Scientist: A phenylalanine sits in a loop at our site on anthranilate synthase component 2, and the binder is a helical miniprotein of 78 residues.

The target is: MNVVVVDNYDSFTYNLVEYLSAQPRDDHAPDVTVLKNTASLAAVRAADPDAVVISPGPGHPDTPRDVGVTTDVLRAVSPRVPTLGVCLGMEAAVHEYGGTVGRAAEPMHGKTTPVSHDETGIFADIQQDFPAARYHSLVCTSIPSCFAVTATTRDGSLPMAIRHRDHPLACVQFHPESVLTGVGHDVIGNFLDAAAAH

The starting binder is: GAVEELKEKFEEIKKKYGNRNMAIDGAYMELKRLVRQQDSQEEKEEVKEAFLEKLKEHVPGDDEKYETVEKQANKLVQ

Predicted starting complex, target first:
């Protein structure tokens, strides 16, 4: 399985790569290629991905330089190729598909938050109200109708995950690659299982 | 050795990120790297214990955060 990570210049991209390289998933040890968001869409396509992961990163999705090729991947690749957007990747997906992203009233400075979810897709067999690490100052303030909200903070105030109703695109606002997100390997594993079955 | 290198790297990461949870993720990446370089289970356990000691200093009184990371570190060296 070929997985392309679109790196939005995240400080922890290598955590994400390690989780994807299946260091608990020996049967699904994918080949991971990391491309910076300055790469062309042609370079992404040439890697022939079976799945794409869009990394966290600094910045805002309405600033084209901050997301680079992420926009093209969301429009041209994610409709047919299993795609996971993480943090900035979720914000970019919401923005690109017509939602809104704004600054949080209180920026999240690395706290953990209980996350409630719908037990489907990437959340299959995942415990409810799991603690998830969050490192974001932006929130999705409106979610386009093409997405279902699949997870929220336990108090219901913020979307924490979405799934496209028709495309194999799922996104999370929290960091599954953080050691503080104890279920992170299981969430990533569920994504890779779905991608392998696609 | 690996114990002293872990302690030095943890302090460098704390200088970069301060007391934020990002320091924990950064230090855990260093723990993983150093553990994988050890030849024996005993050495892996020693590096893990040094990490957990530094972690406890970093999150004093936060048992939930400490226990979450401790569980992952224990799995890492198993």
């Amino acid at each position: 399985m070929n997985v392309v990570v679109v790196d939005n210049y995240d400080s922890f991209t290598y955590n994400l790569v390690e989780y994807l390289s299946a260091q608990p998933r020996d049967d699904h040890a994918p080949d991971v290629t990391v491309l910076k968001n300055t790469a062309s869409l042609a370079a992404v396509r040439a890697a022939d991905p079976d799945a794409v992961v869009i990394s966290p990163g600094p910045g805002h999705p309405d600033t084209p330089r901050d997301v680079g090729v992420t926009t093209d991947v969301l429009r041209a690749v994610s409709p047919r190729v299993p795609t996971l957007g993480v943090c900035l990747g979720m914000e970019a997906a919401v923005h690109e598909y017509g939602g809104t992203v704004g600054r949080a009233a209180e920026p999240m400075h690395g706290k953990t938050t209980p996350v409630s979810h719908d037990e489907t897709g990437i959340f299959a067999d995942i415990q409810q109200d799991f603690p998830a690490a969050r490192y974001h100052s932006l929130v999705c303030t409106s979610i386009p109708s093409c997405f279902a909200v699949t997870a929220t903070t336990r108090d219901g105030s913020l979307p924490m995950a979405i799934r496209h109703r028709d495309h194999p695109l799922a996104c999370v606002q929290f960091h599954p690659e953080s050691v503080l997100t104890g279920v992170g390997h299981d969430v990533i594993g569920n994504f890779l299982d779905a991608a392998a079955a696609h | 050795g690996a114990v002293e290198e872990l302690k030095e790297k943890f302090e460098e990461i704390k200088k970069k990120y301060g007391n934020r949870n990002m320091a924990i993720d950064g230090a855990y990446m260093e723990l993983k790297r150093l553990v994988r370089q050890q030849d024996s289970q005993e050495e892996k356990e020693e590096v893990k214990e040094a990490f957990l000691e530094k972690l406890k200093e970093h999150v004093p009184g936060d048992d939930e955060k400490y226990e979450t990371v401790e569980k992952q570190a224990n799995k890492l060296v198993q």

How do they meet?

Colleague: Every structure and outcome here is computed, with no laboratory measurement. On binder helix 2, N21 and D25 hydrogen-bond to target loops, M22 lies against target F12 and Y135, and Y28 against target V179. Further along, M29 touches target N15, while K32 and R36 form salt bridges with target E18. Binder helix 4 covers target V179 and L180 with K65, T68, V69 and Q72.

Scientist: Would the replacement G26L hurt the binder's grip?

Colleague: No, it is predicted to improve it. Glycine on helix 2 hardly reaches target F12, whereas leucine rests against it, probably supplying the nonpolar partner that an aromatic ring favors. This candidate becomes the working design.

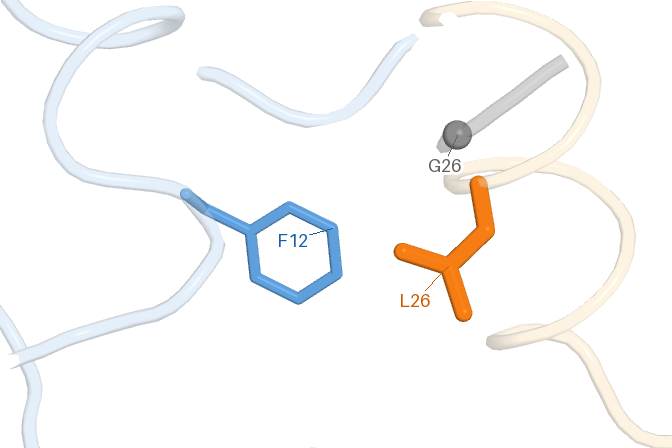
G26L beside target F12, with the old side chain gray, the new one orange and target residues blue. Dashes in these pictures mark polar contacts in a single prediction; the text follows the consensus of the predictions, so the two can differ.

Scientist: Would K32M bind less well than the working design?

Colleague: No, about as well in the prediction. Lysine's hydrogen bond to target N15 and salt bridge with E18 give way to methionine packing against target E18 and Y19, while other helix 2 contacts shift. The new contacts may offset the lost ones. K32 stays.

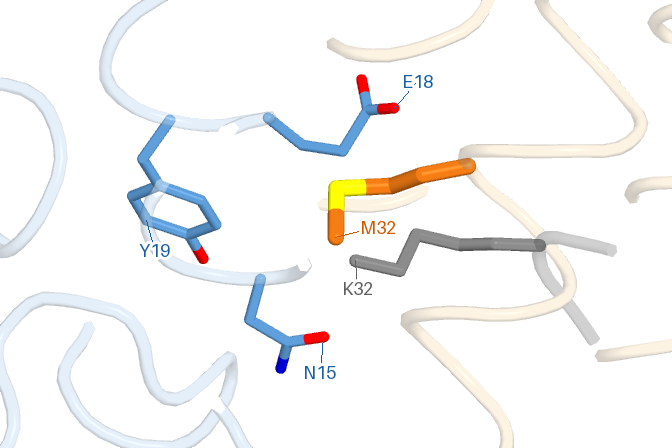
K32M with target N15, E18 and Y19.

Scientist: Assume E64F is introduced. Is binding predicted to drop?

Colleague: Yes, it is. Glutamate on helix 4 only grazes target P131, and phenylalanine settles against it, so the contacts don't explain the loss. E64 stays.

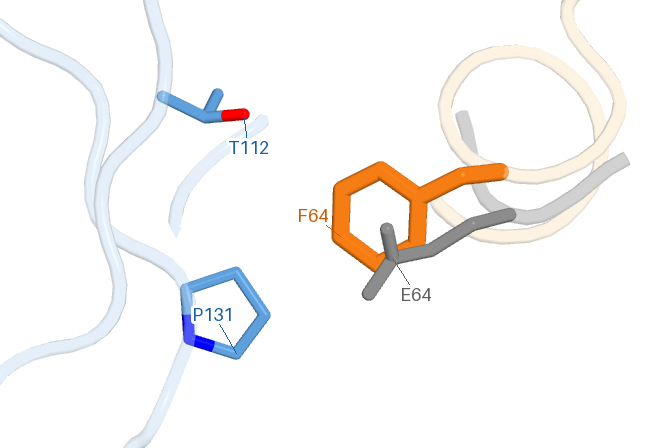
E64F with target T112 and P131.

Scientist: If a candidate carried Y28M and K65W, would it lose grip?

Colleague: Yes, its predicted grip loosens greatly. Binder Y28 normally leans on target V179, and K65 on target L180. This candidate cannot be placed reliably, so its contacts are unknown, and neither replacement can be blamed alone.

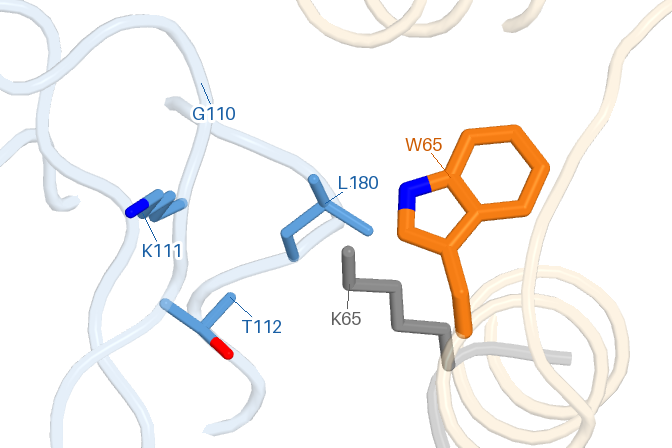
K65W with target G110, K111, T112 and L180.

Scientist: Quick check on N21M with M29L: gain, loss, or wash?

Colleague: A predicted loss. Binder M21 keeps asparagine's contacts and adds target K111 and A133. However, L29 holds target N15 while losing F12, and binder M22 leaves target Y135. Those losses may outweigh the gains, which include a hydrogen bond from binder Q72 to target G182. Neither replacement is kept.

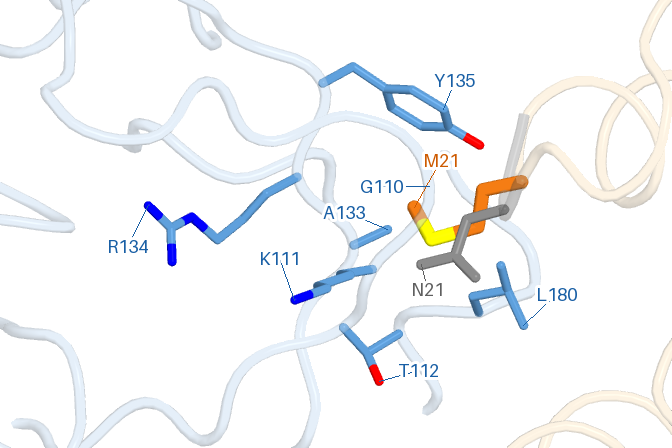
N21M with target G110, K111, A133, Y135 and L180.

Scientist: Would Y28L alone hurt the grip?

Colleague: Yes, modelled binding weakens sharply, and no dependable bound arrangement emerges. Leucine is hydrophobic too, so the contact with target V179 seems to need something more, perhaps tyrosine's broad ring. That would also fit the earlier candidate carrying methionine here.

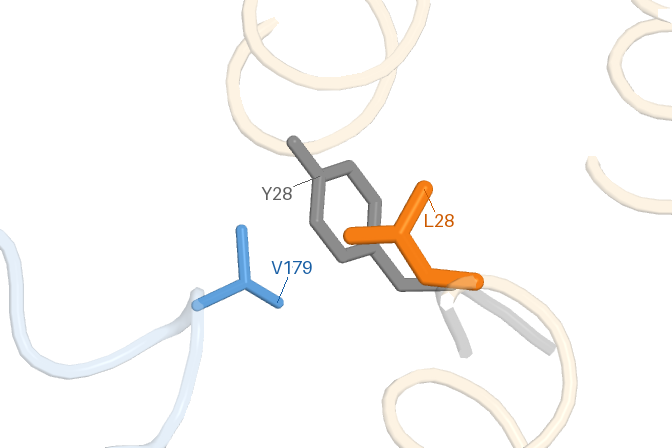
Y28L with target V179.

Scientist: Would N21T, L26N and Y28Q together bind less well?

Colleague: Yes, far less well by prediction, with no trustworthy placement. The original residues meet target G110, Y135 and L180 from position 21, F12 from 26, and V179 from 28. Losing binder Y28 could be enough, though the three effects aren't separated.

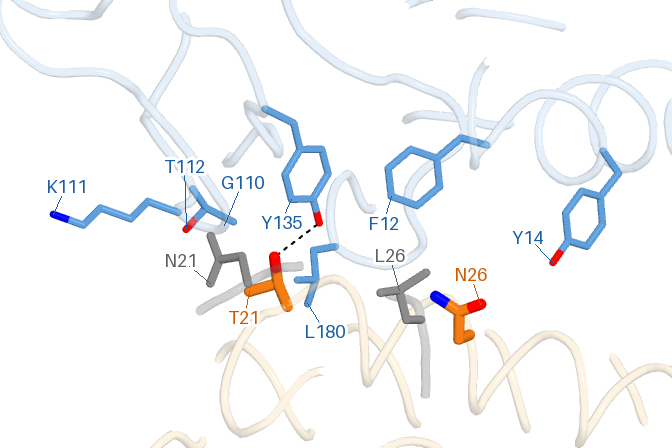
N21T and L26N with target F12, G110, Y135 and L180.

Scientist: Assume L6M, T68I and Q72V go in. Is binding predicted to drop?

Colleague: Yes, steeply. Position 6 on helix 1 has no stable target contact either way. On helix 4, I68 keeps target L180 and adds P131, while V72 still touches target V179. These contacts don't account for the drop, and the working design is unchanged.

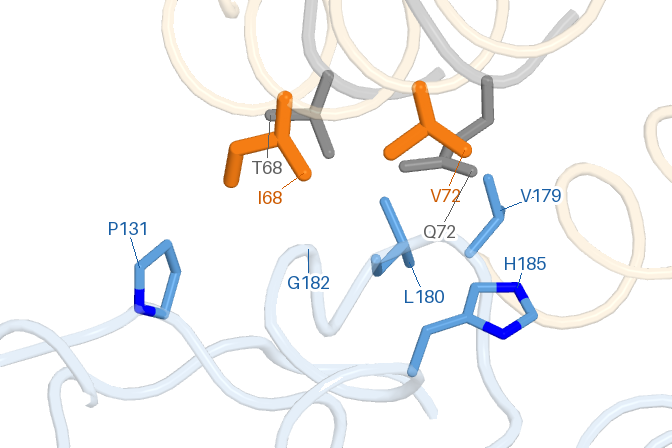
T68I and Q72V with target P131, V179, L180 and G182.

Scientist: If D25S were made, would the binder lose grip?

Colleague: Yes, its computed grip loosens severely. Binder D25 hydrogen-bonds to target Y135, S178 and the backbone of V179. Serine is shorter and uncharged, and probably cannot span those partners as a carboxylate does. The candidate's position on the target is too uncertain to check that.

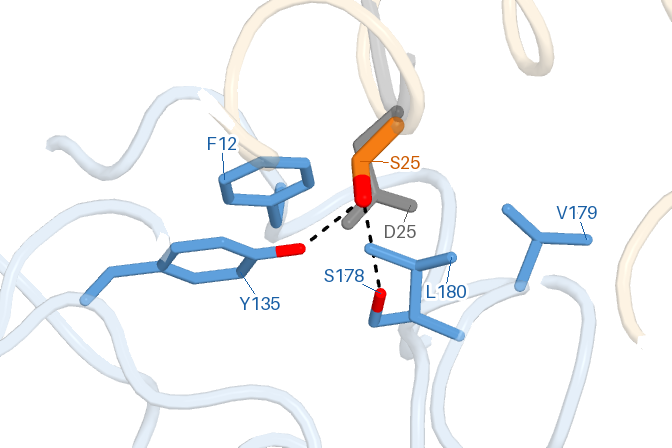
D25S with target F12, Y135, S178, V179 and L180.

Scientist: L26H with M29N: gain, loss, or wash?

Colleague: A predicted gain. Histidine keeps leucine's contact with target F12, now ring against ring. Asparagine exchanges methionine's packing against target F12 and N15 for a hydrogen bond to N15, while binder K32 loses its own bond to that residue. Pairing two amides plausibly suits this polar spot, though either replacement could be responsible. Both enter the working design.

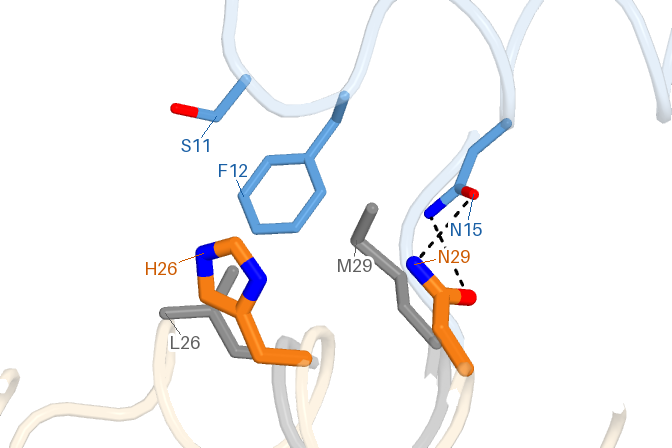
L26H and M29N with target S11, F12 and N15.

Scientist: Would Y17W hurt the grip?

Colleague: No, binding is expected to hold steady. Neither ring at this helix 1 position makes lasting contact with the target, which may explain the indifference. Y17 stays.

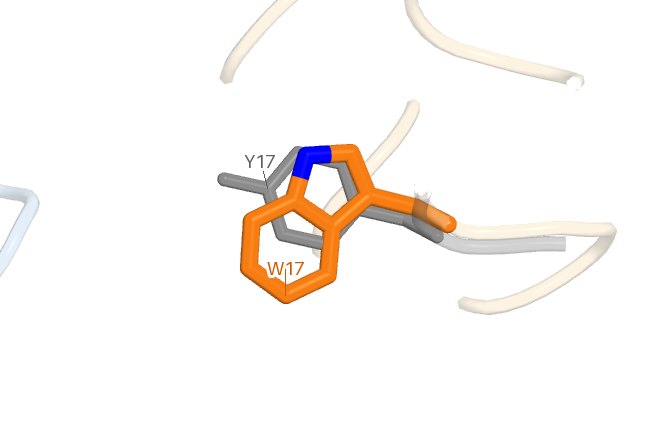
Y17W, with no target residue close enough to draw.

Scientist: Would M22I, D63E and T68I bind less well than the working design?

Colleague: No, they are predicted to bind better. Binder I22 keeps target F12 but gives up Y135, and position 63 on helix 4 has no steady contact before or after. I68 adds target P131 to threonine's contact with L180, a nonpolar pair that should suit isoleucine. Hydrogen bonds also appear from binder E64 to target T112 and from binder Q72 to the backbone of target G182. No single replacement can take the credit, and all three carry forward.

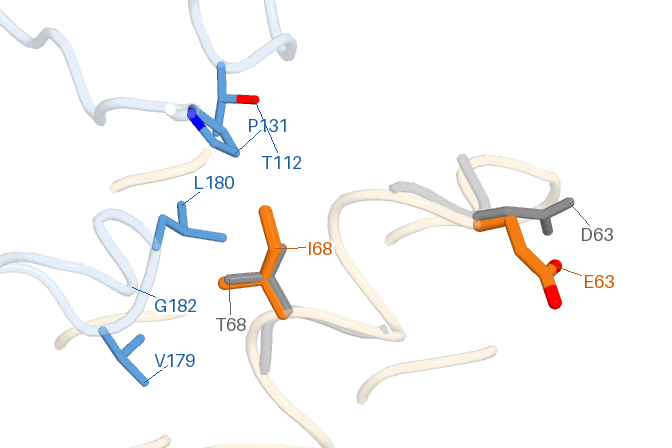
T68I and D63E with target T112, P131, L180 and G182.

Scientist: Assume Q72V is introduced alone. Is binding predicted to drop?

Colleague: Yes, it is. Valine retains the contact with target V179, but its side chain cannot hydrogen-bond to G182. Binder N21 also loses its backbone bond to target Y135, and V69 its contact with target L180. Glutamine's reach and polar tip appear useful, so Q72 stays.

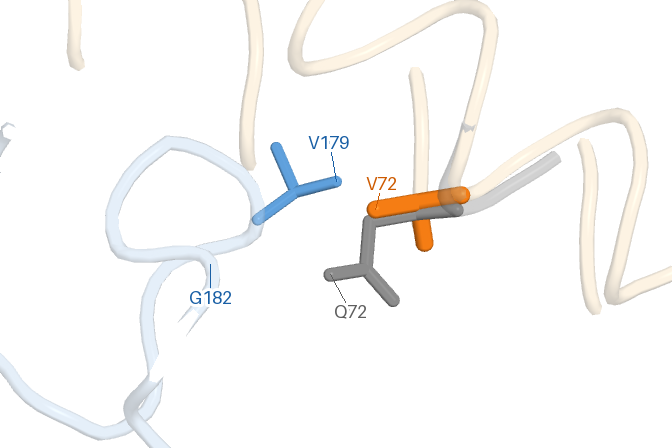
Q72V with target V179 and G182.

Scientist: If a candidate combined Y17W, I22M and Q72V, would it lose grip?

Colleague: Yes, a great deal in the prediction. W17 merely brushes target S11, and M22 regains target Y135. The bond to target G182 disappears, along with the same N21 and V69 contacts that the binder loses with Q72V alone. The extra packing apparently doesn't compensate.

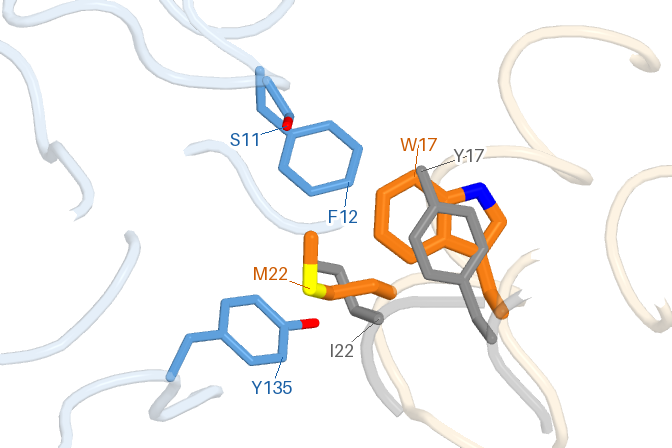
I22M and Y17W with target S11, F12 and Y135.

Scientist: Quick check on Y17W with N29M: gain, loss, or wash?

Colleague: A computed loss. W17 finds no steady partner. M29 lies against target F12 and N15 instead of hydrogen-bonding to N15, and binder Q72 loses its bond to target G182. Since Y17W alone is neutral in an earlier design, N29M is the likelier cause.

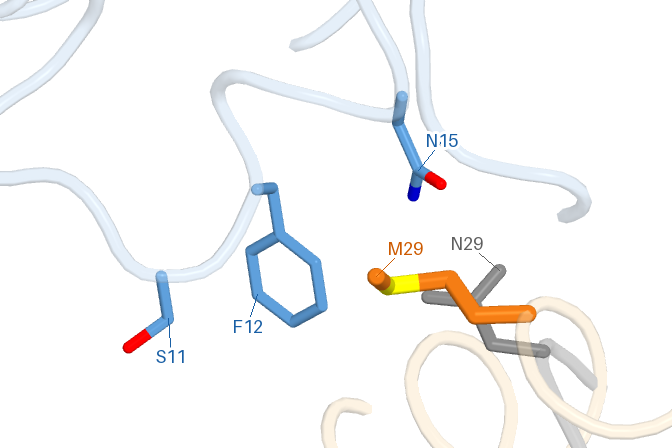
N29M with target S11, F12 and N15.

Scientist: Would N29M with Q72V hurt the grip?

Colleague: Yes, predicted binding weakens greatly. The new side chains still touch target N15 and V179, respectively, but the hydrogen bonds to N15 and G182 vanish, as does the one from binder E64 to target T112. The drop exceeds that of Q72V alone, which supports a role for binder N29.

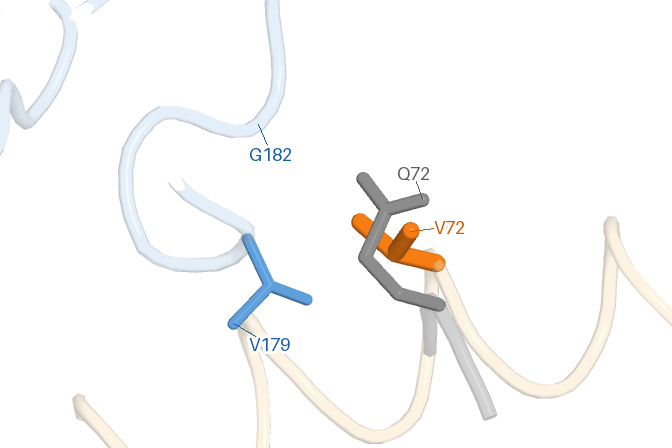
Q72V with target V179 and G182.

Scientist: Would I22M with Q72V bind less well?

Colleague: Yes, less well as modelled. M22 adds target Y135 to its F12 contact, but V72 lacks the bond to target G182, and binder E64 loses target T112. The outcome resembles Q72V alone, suggesting that methionine rescues little. The same pair with Y17W fares worse still, so that replacement may not be harmless in every setting.

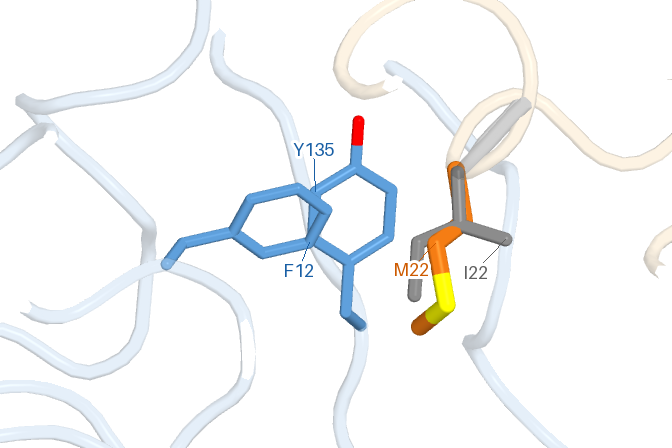
I22M with target F12 and Y135.

Scientist: Which design comes out best overall?

Colleague: The one carrying M22I, G26H, M29N, D63E and T68I relative to the start. It is predicted to bind far better than the starting binder, with a confidently modelled interface.

Its sequence is: GAVEELKEKFEEIKKKYGNRNIAIDHAYNELKRLVRQQDSQEEKEEVKEAFLEKLKEHVPGDEEKYEIVEKQANKLVQ

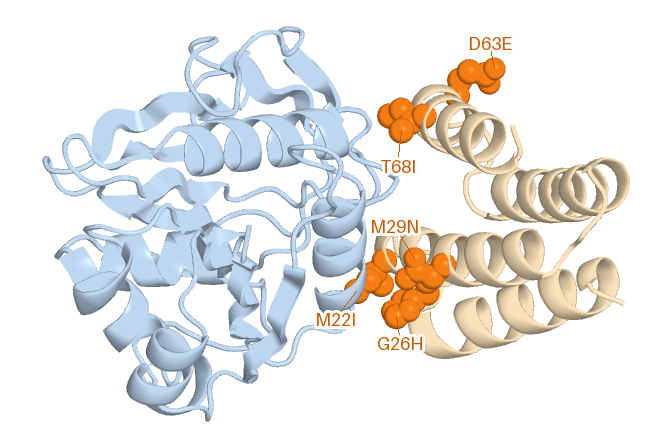
The final complex, with the target pale blue, the binder pale orange and side chains that differ from the start as orange spheres.

Scientist: So what does this target want from a binder?

Colleague: On helix 2, the predictions favor D25 for its hydrogen bonds to target Y135, S178 and V179, and the ring of Y28 against target V179. They favor covering target F12, here with I22 and H26, and leucine at 26 also beats glycine. Binder N29 provides a polar partner for target N15, while N21 lies against target G110, Y135 and L180. Binder K32 and R36 pair with target E18, although methionine is tolerated at 32.

On helix 4, they favor nonpolar I68 and V69 over target P131, V179 and L180, bordered by hydrogen bonds from binder E64, K65 and Q72 to target T112, G110 and G182, respectively. The support for I22, H26 and I68 comes only from combined replacements.

The predictions argue against shortening D25 to serine, removing the ring at 28, putting phenylalanine at 64, or trading the amides at 29 and 72 for nonpolar side chains. At this site, extra hydrophobic contact is an unreliable substitute for a well-placed hydrogen bond.